Redesigning a minibinder against ribosomal protein S14

The target is 30S ribosomal protein S14 from Bacillota.

Target sequence: MAGKPIMPRKTAKQVEKENRERMEQAYKYARYCVQCGKRFYTNKANKMICGEWECEEKQQKQLLQARRTKERALRGAVK

Starting minibinder sequence: MKEIIKEASKIFIEWLRRGPEDPYDIEESGVSLLYAFEKHGDLKDEMEEVLEVLREARENASEKTKEAYEFLIEILEEIIRKA

In silico complex, binder last:
């Protein structure tokens, strides 16, 4: 609601609620990770995973697996 | 996890319609979503919608991004066939 700040943003007393509001003010997107389900905040429209090391590693492993599968399919007709 | 994956598919579709130009971003985001579909294979409507948008994006893609869309299309077609 409009008070002293011009933009419509809520304020609350609880520390967790205030922190959540600050994160939502600082980042364009609040999302859930498709790997682990954890809530995360990002300014990247395409971010699908949180930044946890394990989730990043899984994404890279999935990319490698997908590329190997495509490479085998291209070679399968010859050998 | 199904609701999270459904929301992620809508996000991906909206993002693709903005015309992304970085092929690595397309591949990274797409692979994460597609393997989530593989784990939850009963989201067939969402998978087919993503596939349609990927095909449209490929049709309008630059030479550099075209291969990224083709990569994702082949993966998603396989996942749908197995589902």
């Amino acid at each position: 609601m409009a008070g002293k700040p011009i933009m419509p943003r809520k304020t609350a007393k609880q520390v967790e609620k205030e922190n959540r509001e600050r994160m939502e003010q600082a980042y364009k997107y609040a999302r859930y990770c498709v790997q682990c389900g954890k809530r995360f905040y990002t300014n990247k429209a395409n971010k699908m995973i949180c930044g946890e090391w394990e989730c990043e590693e899984k994404q890279q492993k999935q990319l490698l697996q997908a590329r190997r599968t495509k490479e085998r399919a291209l070679r399968g007709a010859v050998k | 996890m199904k609701e999270i994956i459904k929301e992620a598919s809508k996000i991906f579709i909206e993002w693709l319609r903005r015309g992304p130009e970085d092929p690595y971003d397309i591949e990274e985001s797409g692979v994460s979503l597609l393997y989530a579909f593989e784990k939850h294979g009963d989201l067939k409507d969402e998978m087919e919608e993503v596939l349609e948008v990927l095909r449209e994006a490929r049709e309008n893609a630059s030479e550099k991004t075209k291969e990224a869309y083709e990569f994702l299309i082949e993966i998603l077609e396989e996942i749908i066939r197995k589902a």

All structures and changes in binding described here are computed predictions, with none measured in the lab.

The first step changes the binder's glutamate 27 to alanine and valine 31 to phenylalanine, both in helix 2. The model says the pair weakens the interface with the target. In the starting design, Glu27 forms a salt bridge with the target's Arg67, and Val31 rests against Gln62 and Leu63 of the target helix. The variant cannot be placed on the target with confidence, so there are no new contacts to examine. Alanine gives up the charge pairing and phenylalanine may be too large for the space, but either could be responsible. The starting design remains the incumbent, the best so far, on which each new variant is built.

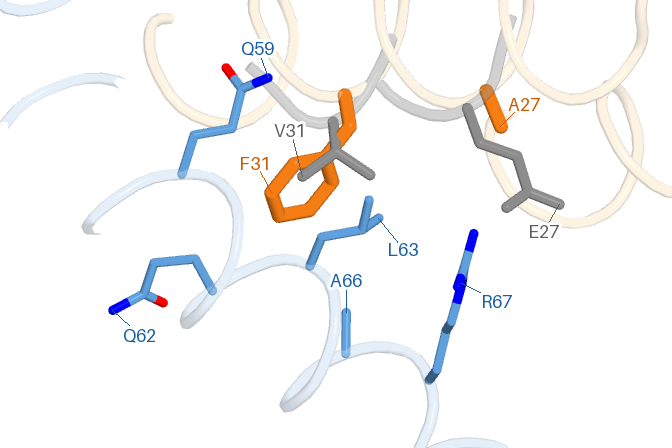
Glutamate 27 to alanine and valine 31 to phenylalanine near the target's Gln62, Leu63 and Arg67, with old side chains in gray, new ones in orange and target residues in blue. Here and below, any dashes link polar atoms that lie close in one sampled model; the description keeps to bonds found in a majority of the models.

Should phenylalanine 12 be changed to leucine in the binder's helix 1, recognition of the target is expected to continue about unaltered. Phe12 lies against Met48 in a target loop, and Leu12 does the same. Methionine is flexible and can settle against many shapes, which may be why the aromatic ring is dispensable. A tie does not displace the incumbent, so Phe12 stays.

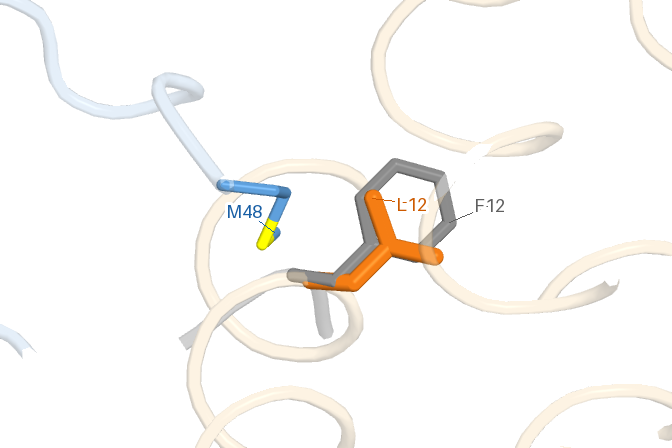
Phenylalanine 12 to leucine, with the target's Met48.

Following isoleucine 11 to leucine and arginine 18 to lysine, both in the binder's helix 1, predicted affinity is maintained relative to the incumbent. Leu11 takes over the packing of Ile11 against Arg31 on a target strand, where the arginine's carbon chain offers a surface suitable for either isomer. Arg18 only grazes the target's Tyr29 and Ala45, and Lys18 makes no lasting contact. Both substitutions preserve the character of the side chain, and neither is kept.

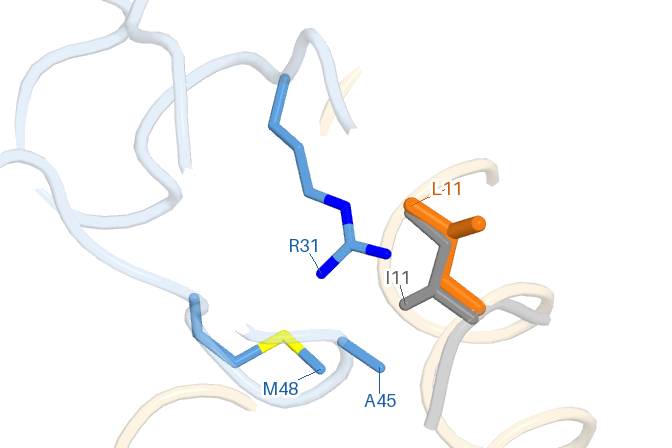
Isoleucine 11 to leucine, with the target's Arg31, Ala45 and Met48.

With aspartate 25 to asparagine and alanine 36 to isoleucine, both in the binder's helix 2, predicted binding worsens. Asp25 brushes the target's Lys44 and Asn46, while Ala36 sits just within reach of the target's Val34. The variant has no reliable binding position. One substitution removes a negative charge near a lysine and the other adds branched bulk close to a target loop. This step cannot separate those effects, and both substitutions are dropped.

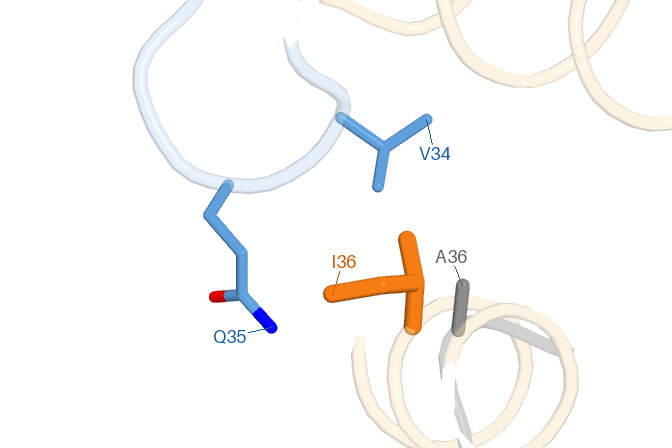
Alanine 36 to isoleucine, with the target's Val34 and Gln35.

In predicted binding, the variant with arginine 18 changed to leucine is essentially unchanged. The binder's Leu18 loses the faint contact that arginine makes with the target's Tyr29 and Ala45, and finds no stable replacement. Since both charged lysine and nonpolar leucine are tolerated, this helix 1 position seems to lie outside the working interface. The incumbent keeps Arg18.

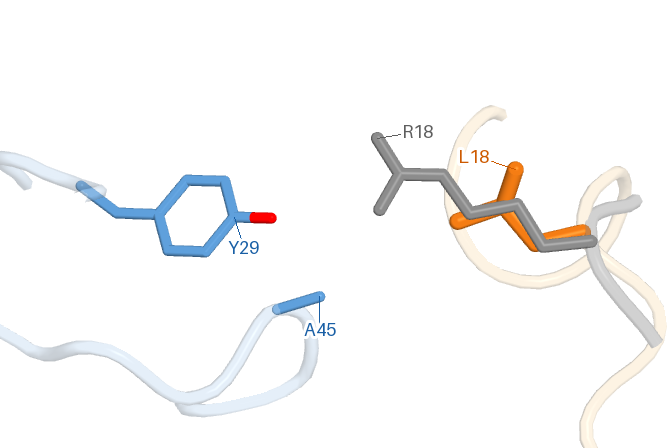
Arginine 18 to leucine, with the target's Tyr29 and Ala45.

The model says that changing the binder's aspartate 25 to phenylalanine leaves the interface about as strong as before. Where aspartate lightly touches the target's Lys44 and Asn46, the ring only skims Asn46. Nearby, the binder's Glu28 picks up a hydrogen bond to the target's Gln60. The substitution is not kept, but it shows that the charge at position 25 can go without a predicted penalty. That shifts suspicion for the earlier double substitution toward Ile36, although asparagine has not been tested alone.

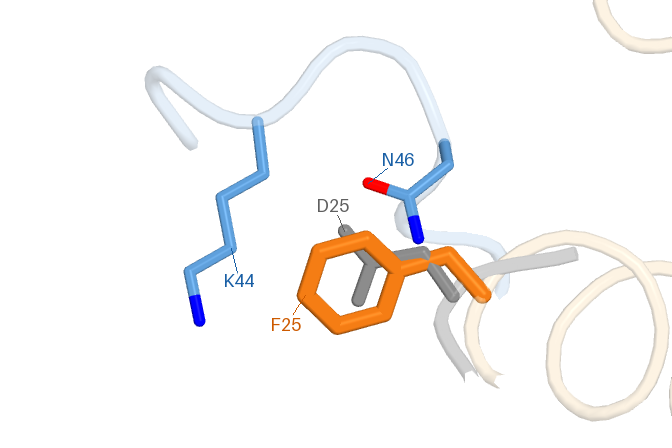
Aspartate 25 to phenylalanine, with the target's Lys44 and Asn46.

Should the binder take glutamate 28 to isoleucine in helix 2 and isoleucine 75 to lysine in helix 4, predicted recognition stays much the same. Glu28 packs against the target's Gln59 and forms a hydrogen bond to it through the backbone. Ile28 loses that bond but lies against both Gln59 and Leu63. Lys75 gives up the contact of Ile75 with the target's Ala66, while the binder's Tyr24 gains a hydrogen bond to the target's Gln60. Gains and losses may cancel, or all may be minor. The incumbent stands.

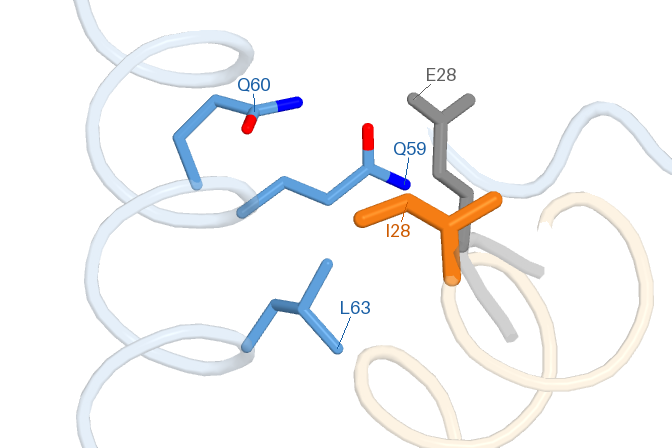
Glutamate 28 to isoleucine, with the target's Gln59, Gln60 and Leu63.

Following alanine 36 to methionine in the binder's helix 2, predicted affinity decreases against the incumbent. Alanine's methyl group just reaches the target's Val34, and with methionine the model no longer settles on a convincing complex. This time the substitution is alone, so the loss belongs to position 36. Both variants with a larger side chain here lose their placement, which suggests that there is little room. A residue that hardly touches the target can still matter by being small. Ala36 stays.

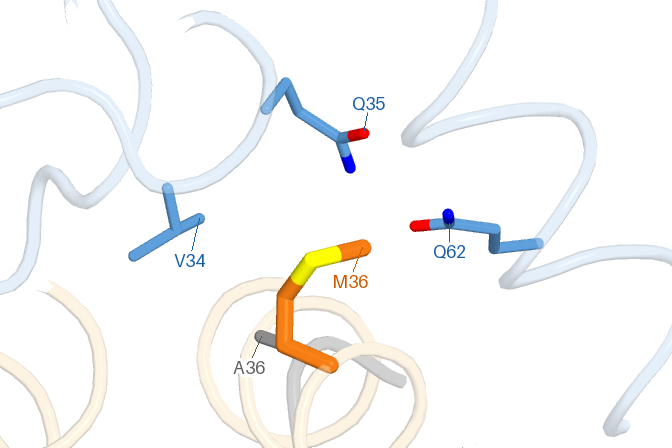
Alanine 36 to methionine, with the target's Val34, Gln35 and Gln62.

With phenylalanine 37 to methionine in the binder's helix 2 and glutamate 74 to aspartate in helix 4, predicted binding improves. Neither Phe37 nor Met37 has a persistent contact with the target. Glu74 grazes the target's Lys70, and the shorter Asp74 loses even that. The binder's Trp15 also stops packing against the target's Ala45. These contacts do not explain the gain. A subtle adjustment of the binder's own helices is possible, but neither substitution can be credited individually. Both are carried forward in the new incumbent.

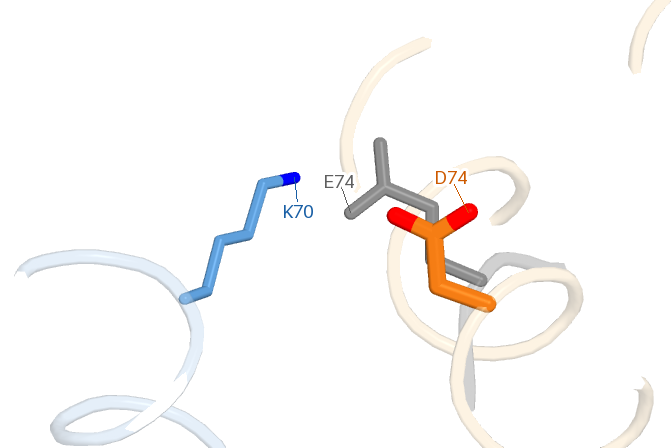
Glutamate 74 to aspartate, with the target's Lys70.

As far as predicted binding goes, the variant with isoleucine 4 changed to glutamate is unchanged. Near the start of the binder's helix 1, Ile4 covers the target's Tyr32 and Gly37, both in strands. Glu4 keeps only the tyrosine contact. Tolerance of a charge suggests a partly exposed site, where glutamate's carbon chain can lie on the ring while its tip stays in water. The substitution is not adopted.

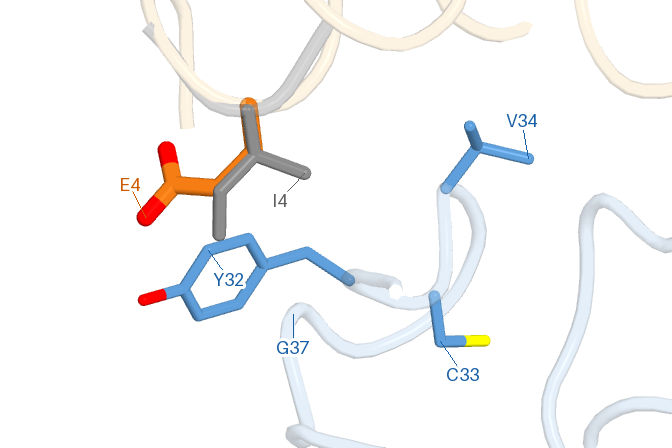
Isoleucine 4 to glutamate, with the target's Tyr32, Val34 and Gly37.

According to the model, changing the binder's phenylalanine 12 to glutamate leaves the interface intact. Glu12 still packs against the target's Met48. At the target's Asn46, the binder's Ser29 loses its hydrogen bond to the backbone, while the binder's Asp25 gains a backbone hydrogen bond. Phenylalanine, leucine and glutamate all fare alike at position 12, so a modest stretch of carbon beside Met48 appears to suffice. The incumbent retains Phe12.

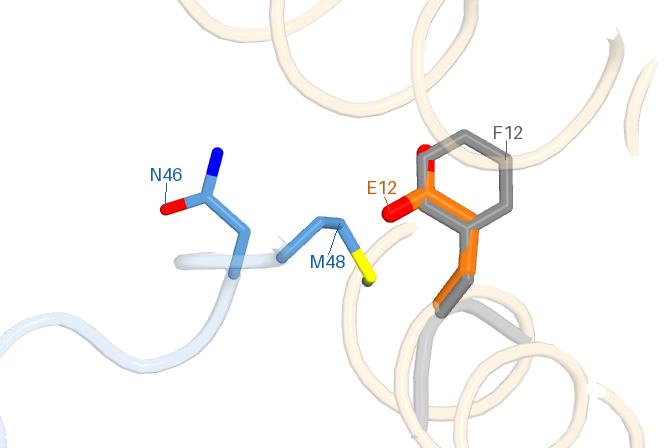
Phenylalanine 12 to glutamate, with the target's Asn46 and Met48.

Should aspartate 74 be changed to isoleucine in the binder's helix 4, recognition of the target is predicted to improve greatly. Asp74 has no firm contact, whereas Ile74 packs against Lys70 and Leu74 of the target helix. Neighboring contacts grow as well: the binder's Tyr35 reaches the target's Gln65, its Phe71 reaches Lys70, and its Ile75 reaches Thr69. A nearby lysine might seem to call for an acid, yet neither glutamate nor aspartate engages it closely. The likely explanation is that the lysine's long carbon chain and the leucine form a hydrophobic patch, and that covering it seats helix 4 more snugly. This variant, with Met37 and Ile74, becomes the incumbent.

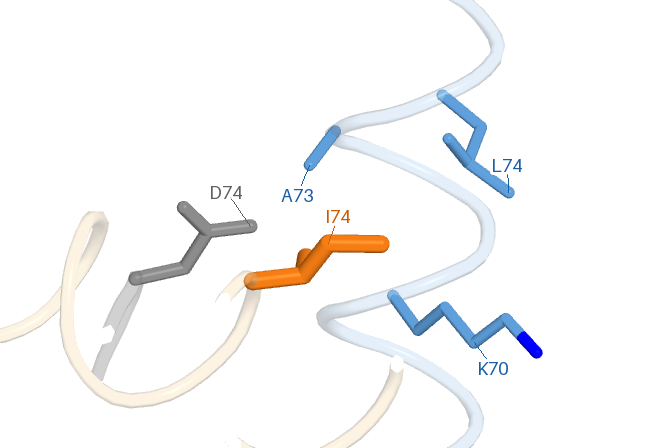
Aspartate 74 to isoleucine, with the target's Lys70, Ala73 and Leu74.

After glutamate 28 is changed to leucine in the binder's helix 2, computed affinity stays level with the incumbent's. Leu28 retains the backbone hydrogen bond to the target's Gln59, which needs no particular side chain, and adds packing against that residue. The binder's Phe71 gains contact with the target's Leu63, but its Ser29 no longer packs on the target's Asn46, and its Ile74 slips off the target's Leu74. As with isoleucine, a hydrophobic residue here seems to rearrange contacts for no net benefit. Glu28 stays.

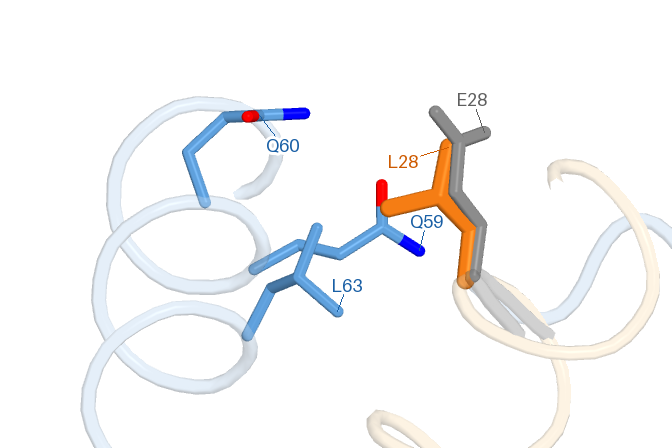
Glutamate 28 to leucine, with the target's Gln59, Gln60 and Leu63.

With isoleucine 4 to leucine in the binder's helix 1 and serine 32 to tyrosine in helix 2, predicted binding worsens sharply. Leu4 keeps the contacts of Ile4 with the target's Tyr32 and Gly37. The binder's Ser32 forms a hydrogen bond to the target's Gln59, and its tyrosine replacement also does so while pressing against Met48, Ile49, Gln59 and Leu63. However, the binder's Glu28 loses its backbone bond to Gln59, and its Ser29 loses packing with the target's Asn46. Since position 4 tolerates even glutamate, the tyrosine is the likelier cause, though it is not tested alone. Its ring may wedge helix 2 out of position, so that touching more of the target gives a poorer fit. Neither substitution is kept.

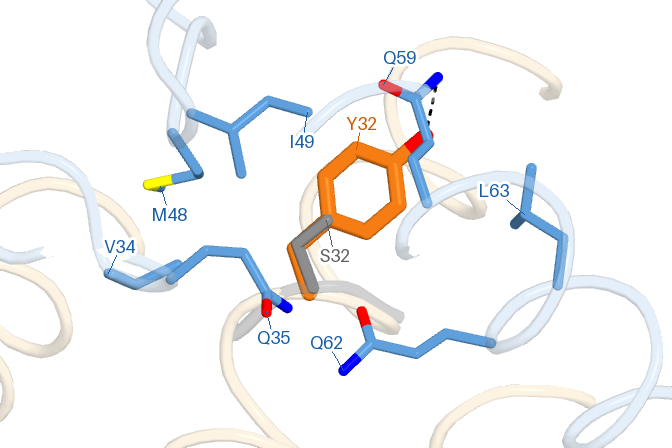
Serine 32 to tyrosine, with the target's Met48, Ile49, Gln59 and Leu63.

In binding terms, the variant with tyrosine 24 changed to lysine is predicted to be unchanged. Neither side chain at this position in the binder's helix 2 stays in contact with the target. Elsewhere, the binder's Glu28 gains packing with the target's Leu63, and its Ile74 loses contact with the target's Leu74. The position probably faces mostly solvent in this complex, where a lysine is easily accommodated. The incumbent keeps Tyr24.

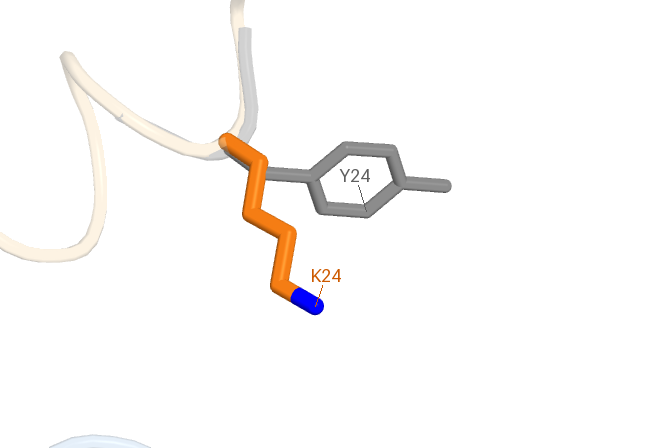
Tyrosine 24 to lysine, with no target residue close enough to be drawn.

The model says that tyrosine 35 to phenylalanine in the binder's helix 2, together with alanine 83 to serine at its C terminus, leaves the interface much as it was. Tyr35 lies across the target's Gln62, Gln65 and Ala66 and forms a hydrogen bond to the backbone of Ala66. Phe35 keeps the packing and loses the bond, suggesting that the ring matters more than the hydroxyl. Position 83 makes no sustained target contact with either side chain. Neither substitution is adopted.

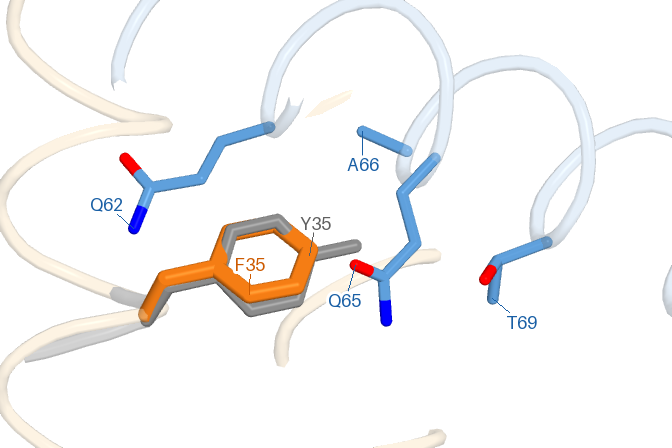
Tyrosine 35 to phenylalanine, with the target's Gln62, Gln65, Ala66 and Thr69.

The best design overall differs from the start by phenylalanine 37 to methionine and glutamate 74 to isoleucine, the latter reached by way of aspartate. Its interface is modelled with confidence, and its predicted binding is far better than that of the starting design.

Final sequence: MKEIIKEASKIFIEWLRRGPEDPYDIEESGVSLLYAMEKHGDLKDEMEEVLEVLREARENASEKTKEAYEFLIIILEEIIRKA

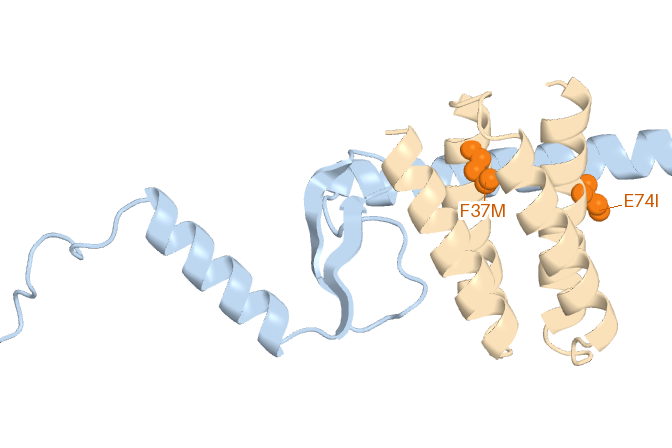
The whole final complex, with the target in pale blue, the binder in pale orange and the side chains that differ from the start as orange spheres.

The predictions favor a binder that covers the target helix from Gln59 to Leu74 with well-fitted, largely nonpolar surfaces. The clearest preference is at binder position 74, where hydrophobic isoleucine against the target's Lys70 and Leu74 does better than an acid. The binder's Val31, Phe71, Ile75, Glu78 and an aromatic ring at position 35 complete that packing. Polar contacts run from the binder's Glu27 to the target's Arg67, Asp25 to Lys44, Ser29 to Asn46, and Ser32 and Glu28 to Gln59, although Asp25 and Glu28 appear replaceable. Met37 is worth retaining, with its individual contribution unknown.

The predictions are permissive at binder positions 4, 11, 12, 18, 24 and 83. They favor keeping alanine at position 36 beside the target's Val34 and, less certainly, a small polar residue at position 32. Added bulk at those sites is the main thing to avoid, along with giving up the Glu27 salt bridge while enlarging Val31.